Researcher: The target is a bacterial mRNA interferase: MVKEFEVYLVNLDPTVGLEIKKTRPCVVLSSAEMNSVLGTVIIAPMTTTLRGYPSRLEIRFQSKFCEICLDQIRAVDESRLSKNSLGRLKQEDIDEVKDTMVEMFKL

The starting antibody Fv, with heavy (HC) and light (LC) chains each numbered sequentially, is: VH: QVQLVQSGAEVKKPGSSVKVSCKASGGILNYRRISWVRQAPGQGLEYLGYINLFNGHPNYNEKFKGRVTITADKSTSTAYMELSSLRSEDTAVYYCARPVLDEEDPTNYAFVWGQGTMVTVSS VL: DVVMTQSPLSLPVTLGQPASISCRSSQSLLDSDGNTYLNWFQQRPGQSPRRLIYKVSNRVSGVPDRFSGSGSGTDFTLKISRVEAEDVGVYYCMQFEVKRWTFGQGTKLEIK

The two are predicted to dock like this:
């Protein structure tokens, strides 16, 4: 079961232009309930290239500084996800991801 | 370069509140965190918390939770720290500071500090 | 929460002599990544703090090589091999976390 705010390795290819590509860690943003029904998940890529854009949230995950790239949210088929989760975000980071999305989407 | 400019000194009576501003300027738009630290006369530095300038999300040192409110105005790139129910022991210089990541070593933070704001609480 | 304790709190030193400042944490500062995010700051009179040392022993660019840091776990030391007049000020150890900062109480370095 794919749960919200867990991190998986995700194959993002193929991509076009400035879309973040390759296989990399991505955080699941869609709820476990939605994921179990649809067979797709909504994810945001994570990068160690730190750009500081407003839509990119810097965190520490597994001792590395990285950015969650909320400007690159996409739906992917769940077959693109690695079998096992790399772990869950800390609650403090989850709360900040939610606040960033609220601001991004003017909710 | 990036600069943090704070509001001027304040004199307050016990029981009142104070609101200190910290305006970020220079450099590329940075919606990075602004942290707050205080220093009582002859004493050490004490961390209060931070705010993210983009999402408005604050985080507080538990010691000050309930008395400190940290807010932001994204349109002016300004953070605010408000301390309520002031006591004489809240007399201190209040600093804002911004950590800046080193791209070559993401485990190394640099810091930009504001000039400090003296808040004096006396009857 | 972590408590950082410095000693001594006051350190009078003769110009040209060495100085040593100790910092002890209530918990190990060793992170799961094998790094220790322990900083040393200098605050000259009337100025904002400035960082001297990061990750226990790494000098910030532009900091003189007479400053050195060492230690591990819960015990850390800042050394100044030859104190100069410009070194007067208060020195703080500090644990840096992305969301939380913890300072020692400070060591005031003075010239005799």
């Amino acid at each position: 079961m794919v749960k919200e705010f867990e991190v998986y390795l995700v194959n993002l290819d193929p991509t076009v232009g400035l879309e973040i590509k390759k296989t990399r860690p991505c955080v699941v943003l869609s709820s476990a309930e939605m994921n179990s029904v649809l067979g797709t998940v909504i994810i945001a890529p994570m990068t160690t290239t730190l750009r500081g854009y407003p839509s990119r949230l810097e965190i520490r995950f597994q001792s590395k500084f990285c950015e969650i790239c909320l400007d690159q949210i996409r739906a992917v088929d769940e077959s693109r996800l690695s079998k096992n989760s790399l772990g869950r975000l800390k609650q403090e980071d989850i709360d900040e991801v939610k606040d960033t999305m609220v601001e991004m989407f003017k909710l | 370069q990036v600069q943090l400019v704070q509001s001027g000194a304040e004199v307050k009576k016990p029981g009142s509140s104070v609101k200190v501003s910290c305006k970020a300027s220079g450099g590329i738009l940075n919606y990075r965190r602004i942290s707050w630290v205080r220093q009582a006369p002859g004493q050490g530095l004490e961390y209060l918390g931070y705010i993210n300038l983009f999402n408005g999300h604050p985080n507080y040192n538990e010691k000050f939770k309930g008395r400190v409110t940290i807010t932001a105005d994204k349109s002016t790139s300004t953070a605010y720290m408000e301390l309520s129910s002031l006591r004489s022991e809240d007399t201190a210089v209040y600093y804002c500071a911004r950590p800046v990541l080193d791209e070559e070593d993401p485990t190394n933070y640099a810091f930009v500090w504001g000039q400090g704001t003296m808040v004096t609480v006396s009857s | 929460d972590v408590v950082m304790t410095q000693s001594p709190l006051s350190l009078p030193v003769t110009l040209g002599q060495p100085a040593s400042i100790s910092c002890r944490s209530s918990q190990s500062l060793l992170d799961s990544d094998g790094n220790t995010y322990l900083n040393w700051f200098q605050q000259r009179p009337g100025q904002s703090p400035r960082r001297l040392i990061y990750k226990v022993s790494n000098r910030v660019s532009g900091v003189p090589d007479r400053f050195s840091g060492s230690g591990s776990g819960t015990d850390f030391t800042l050394k100044i091999s030859r104190v100069e007049a410009e070194d007067v000020g208060v020195y703080y150890c500090m644990q840096f976390e992305v969301k939380r900062w913890t300072f020692g109480q400070g060591t005031k370095l003075e010239i005799k």

Modeller: Every structure and binding outcome here is a prediction, with no experimental measurement behind it.

Researcher: What does LC Val98→Pro, in CDR-L3, do in the first round?

Modeller: Predicted affinity increases, and this becomes the current lead. Valine rests against target Phe65, whereas proline also reaches target Glu58 and Ile59. Its rigid ring may settle the loop against this partly hydrophobic patch. Elsewhere, HC Arg32 gains a salt bridge to target Glu58.

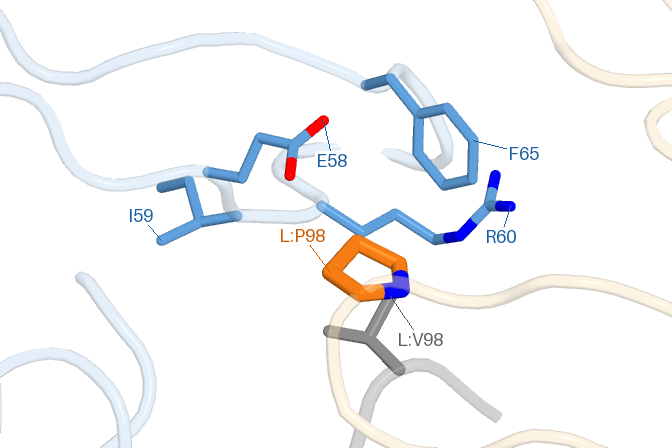
LC Val98→Pro beside target Glu58, Ile59 and Phe65, with the old side chain gray, the new one orange and target residues blue. These views use one predicted model apiece and draw its polar contacts as dashes; the text counts only contacts that most of the models share.

Researcher: And LC Pro98→Arg at the same position?

Modeller: That variant is less likely to bind, by the model, so proline stays. No reliable pose emerges, but a long, charged side chain plausibly fits poorly where proline meets target Ile59 and Phe65.

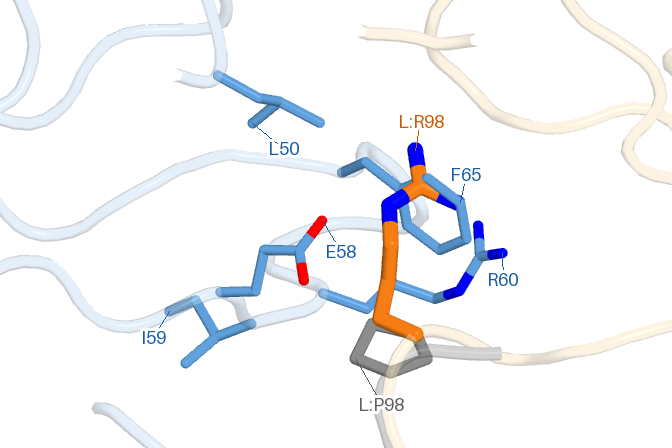
LC Pro98→Arg, laid onto the earlier design's pose, near target Ile59, Arg60 and Phe65.

Researcher: What about HC Thr107→Ser in CDR-H3?

Modeller: Predicted affinity increases, and serine is carried forward. Threonine has no persistent target contact, and serine, one methyl group smaller, only grazes target Leu50. The contacts do not explain the gain.

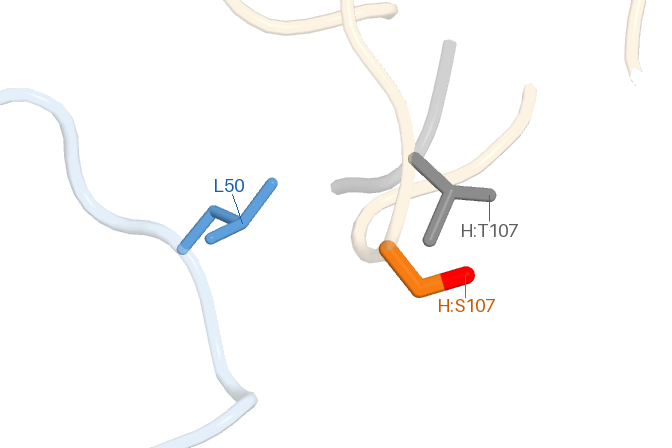
HC Thr107→Ser near target Leu50.

Researcher: How does LC Asp33→Gln in CDR-L1 fare?

Modeller: Predicted affinity is essentially unchanged, so aspartate stays. Glutamine lies against target Lys64, which aspartate only brushes. The added packing may be offset by losing a negative charge near that lysine.

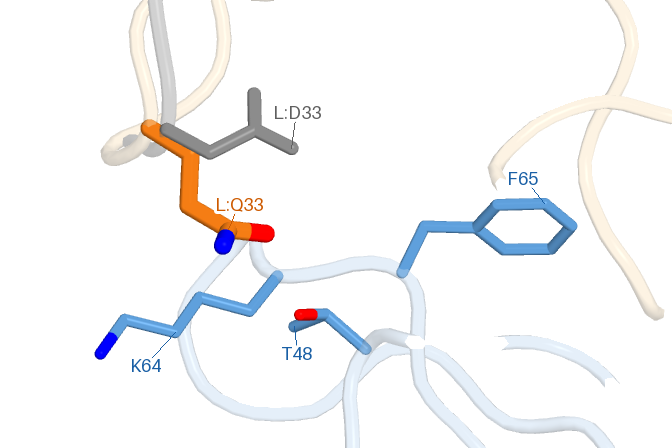
LC Asp33→Gln with target Thr48, Lys64 and Phe65.

Researcher: What happens with HC Phe54→Met in CDR-H2?

Modeller: Predicted affinity decreases sharply, and the current lead stands. Phenylalanine nestles among target Pro54, Thr100, Glu103 and Met104, while the methionine variant cannot be placed with confidence. Both side chains are hydrophobic, so the ring's breadth and rigidity probably matter.

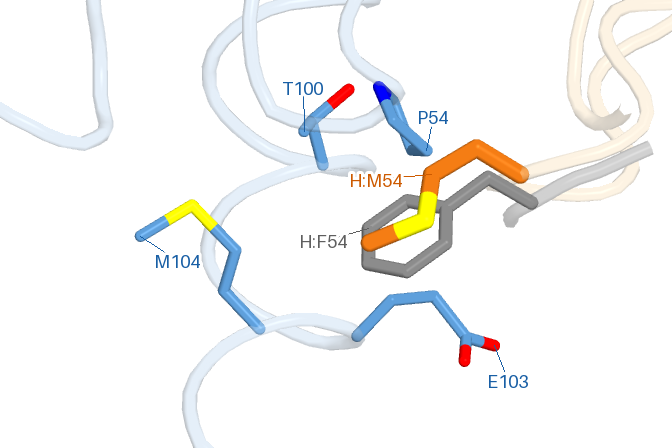
HC Phe54→Met with target Pro54, Thr100, Glu103 and Met104.

Researcher: And HC His57→Gln, in the same loop?

Modeller: By the model, it is far less likely to bind, so histidine remains. Histidine lies along target Asp95, Glu96 and Asp99 and hydrogen-bonds to Asp99. Glutamine holds no lasting contact, and the binder shifts position. The imidazole ring may anchor the loop on this acidic helix in a way a flexible amide cannot.

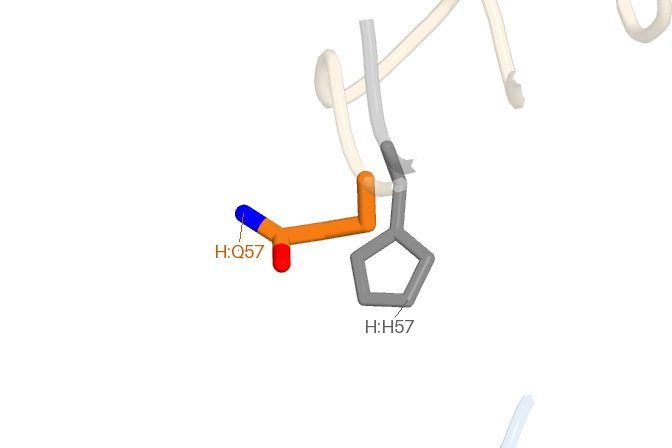
HC His57→Gln, with the old binder laid onto the new pose and no target residue close enough to draw.

Researcher: What does HC Asn55→Ser, also in CDR-H2, give?

Modeller: An increase in predicted affinity, and serine joins the current lead. It keeps the packing against target Asp99 and Thr100 but drops asparagine's hydrogen bond to Thr100. A smaller side chain may sit more comfortably against the helix, though the contacts show no clear cause.

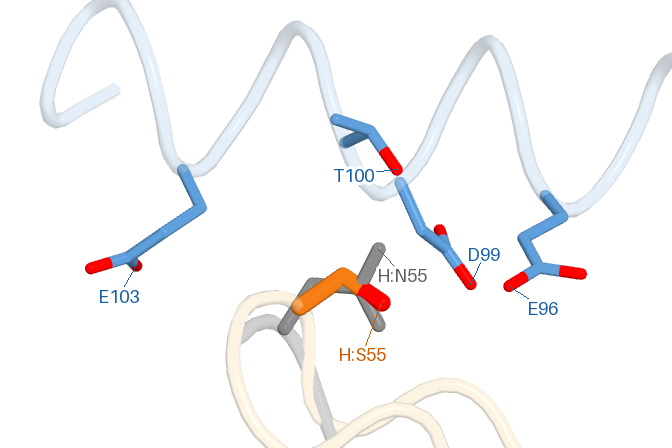
HC Asn55→Ser beside target Asp99 and Thr100.

Researcher: Suppose one round combines HC Ser55→Tyr, HC Leu101→Ala in CDR-H3 and LC Ser32→Glu in CDR-L1?

Modeller: Predicted affinity decreases greatly, and none is kept. There is no dependable pose to inspect. Tyrosine might crowd target Asp99 and Thr100, alanine might forfeit leucine's packing on target Leu50 and Arg51, and glutamate adds charge where serine skims target Gln62 to Lys64. The blame cannot be assigned to any one mutation.

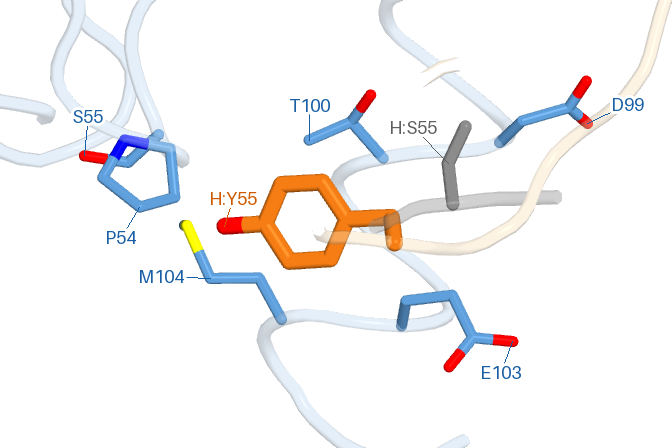
HC Ser55→Tyr with target Asp99, Thr100 and Glu103.

Researcher: How about HC Tyr31→Val and HC Arg32→Asn in CDR-H1, together with HC Asn52→Arg in CDR-H2?

Modeller: The design is about as likely to bind, by the model, so the current lead stays. Valine loses tyrosine's contact with target Pro54, and HC Asn32 gives up the salt bridge to target Glu58. Meanwhile, HC Arg52 replaces a hydrogen bond to target Glu96 with salt bridges to both glutamates. Gains and losses may roughly cancel.

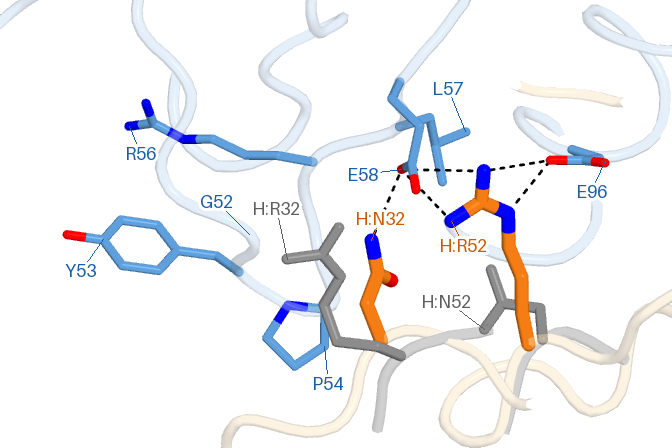
HC Asn52→Arg and HC Arg32→Asn with target Gly52, Pro54, Leu57, Glu58 and Glu96.

Researcher: What does LC Ser32→Lys do?

Modeller: Predicted affinity holds about level, and serine is retained. Serine lightly touches target Gln62, Ser63 and Lys64, and lysine just skims the first two. Its charge finds no partner there.

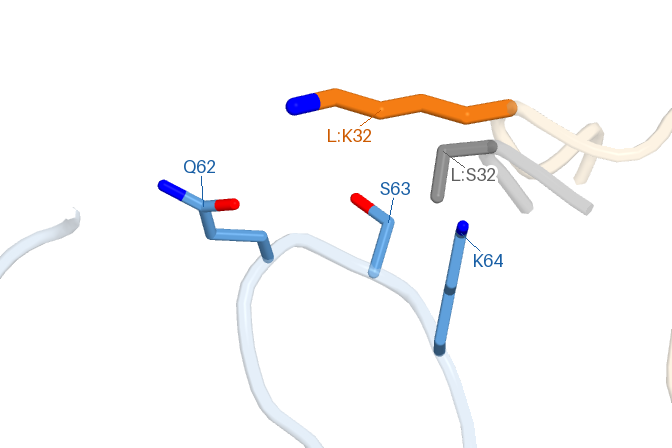
LC Ser32→Lys near target Gln62, Ser63 and Lys64.

Researcher: And LC Ser32→Asn?

Modeller: Again predicted affinity hardly moves, and serine stays. Asparagine hydrogen-bonds to the target backbone at Gln62 and Ser63 and packs against Ser63 and Lys64. Such bonds may merely replace ones made with water, so extra contacts need not bring a benefit.

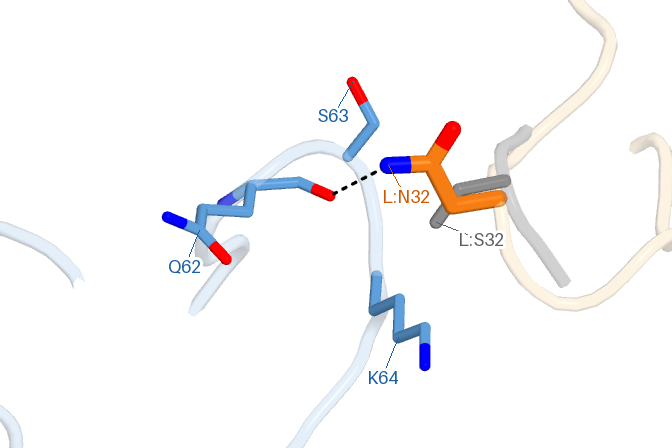
LC Ser32→Asn near target Gln62, Ser63 and Lys64.

Researcher: What about HC Asn52→Arg on its own?

Modeller: It is far less likely to bind, by the model, and is set aside. Arginine reaches target Arg56, Leu57 and Glu58, but asparagine's hydrogen bond to target Glu96 is gone, this time with no salt bridge to Glu96 in its place. HC Arg32 is also still present, so two arginines may compete for target Glu58. That could explain the contrast with the triple mutation, although HC Tyr31 changes there too.

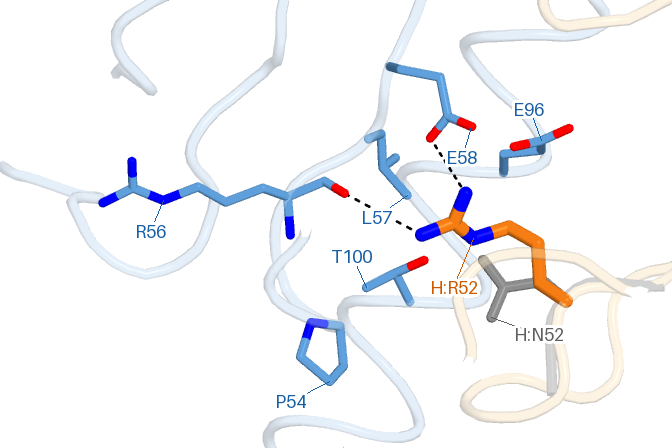
HC Asn52→Arg with target Arg56, Leu57, Glu58 and Glu96.

Researcher: What comes of HC Arg32→Gln with LC Leu30→Glu in CDR-L1 and LC Lys99→Arg in CDR-L3?

Modeller: Predicted affinity increases, and all three enter the current lead. HC Gln32 trades contacts with target Gly52 and Glu58 for packing on target Pro54. LC Arg99 keeps lysine's salt bridge to target Asp93 but not the one to Glu96, and LC position 30 has no stable target contact before or after. LC Asp33 also gains a salt bridge to target Lys64. The benefit may come from small adjustments across the interface, and no single mutation can be credited.

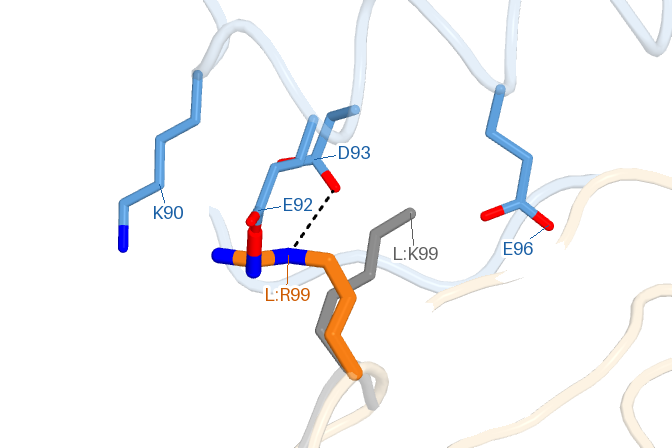
LC Lys99→Arg with target Glu92, Asp93 and Glu96.

Researcher: How does HC Asn52→Ile compare?

Modeller: Predicted affinity decreases steeply, so asparagine stays. Isoleucine still touches target Glu96 but cannot hydrogen-bond to it. Covering a carboxylate with a nonpolar side chain is probably costly.

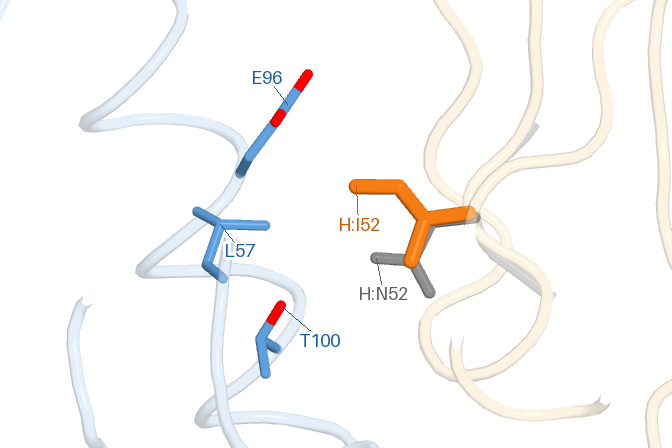
HC Asn52→Ile with target Leu57, Glu96 and Thr100.

Researcher: And a round with HC Phe54→Tyr, HC His57→Gln and HC Ser107→Thr?

Modeller: By the model, this design is much less likely to bind, and none is adopted. The pose moves. Tyrosine keeps phenylalanine's partners and adds target Ser55, glutamine retains only packing on target Asp99, and threonine grazes target Ser63 and Phe65 instead of Thr48 and Leu50. Glutamine and threonine each fare worse in earlier single comparisons, so this says little about tyrosine itself.

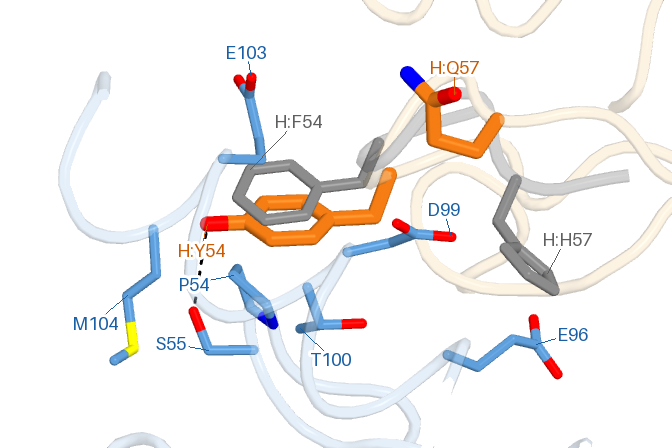
HC Phe54→Tyr and HC His57→Gln with target Pro54, Glu96, Asp99, Thr100 and Met104.

Researcher: What does HC Phe54→Leu do?

Modeller: It brings a large decrease in predicted affinity, so phenylalanine remains. Leucine touches target Pro54 and Glu103 but loses Thr100 and Met104. As with methionine, hydrophobicity alone seems insufficient to fill this site.

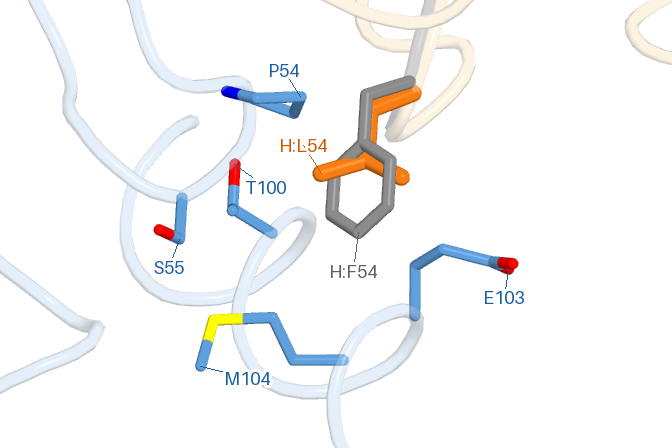
HC Phe54→Leu with target Pro54, Thr100, Glu103 and Met104.

Researcher: Which design ranks highest overall?

Modeller: The current lead, which by the model is far more likely to bind than the start. It carries HC Arg32→Gln, Asn55→Ser and Thr107→Ser, with LC Leu30→Glu, Val98→Pro and Lys99→Arg.

Its sequence is: VH: QVQLVQSGAEVKKPGSSVKVSCKASGGILNYQRISWVRQAPGQGLEYLGYINLFSGHPNYNEKFKGRVTITADKSTSTAYMELSSLRSEDTAVYYCARPVLDEEDPSNYAFVWGQGTMVTVSS VL: DVVMTQSPLSLPVTLGQPASISCRSSQSLEDSDGNTYLNWFQQRPGQSPRRLIYKVSNRVSGVPDRFSGSGSGTDFTLKISRVEAEDVGVYYCMQFEPRRWTFGQGTKLEIK

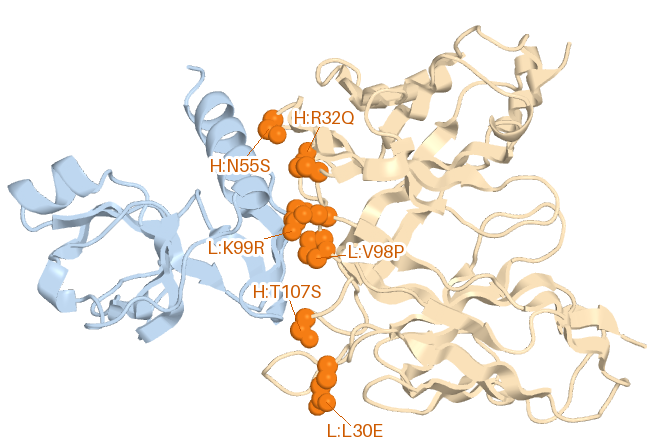
The whole final complex, with the target pale blue, the binder pale orange and side chains that differ from the start as orange spheres.

Researcher: So what does this target want from a binder?

Modeller: The predictions favor polar and basic partners along its acidic helix. HC Tyr50 and Asn52 hydrogen-bond to target Glu96, and HC His57 to target Asp99, while HC Arg33 and LC Arg99 form salt bridges with target Glu96 and Asp93 respectively.

They also favor rings on two hydrophobic patches. HC Phe54 spans target Pro54, Thr100 and Met104, and LC Pro98 covers target Ile59 and Phe65, with HC Tyr109, LC Tyr37 and LC Phe96 also gathered around Phe65. A small serine is preferred at HC 55 and 107, while LC 32 and 33 tolerate the single polar swaps tried, without gain.

The predictions argue against methionine or leucine at HC 54, glutamine at HC 57, arginine at LC 98, and isoleucine or a lone change to arginine at HC 52. A new contact does not reliably raise predicted affinity, especially when it costs a hydrogen bond to target Glu96 from that position.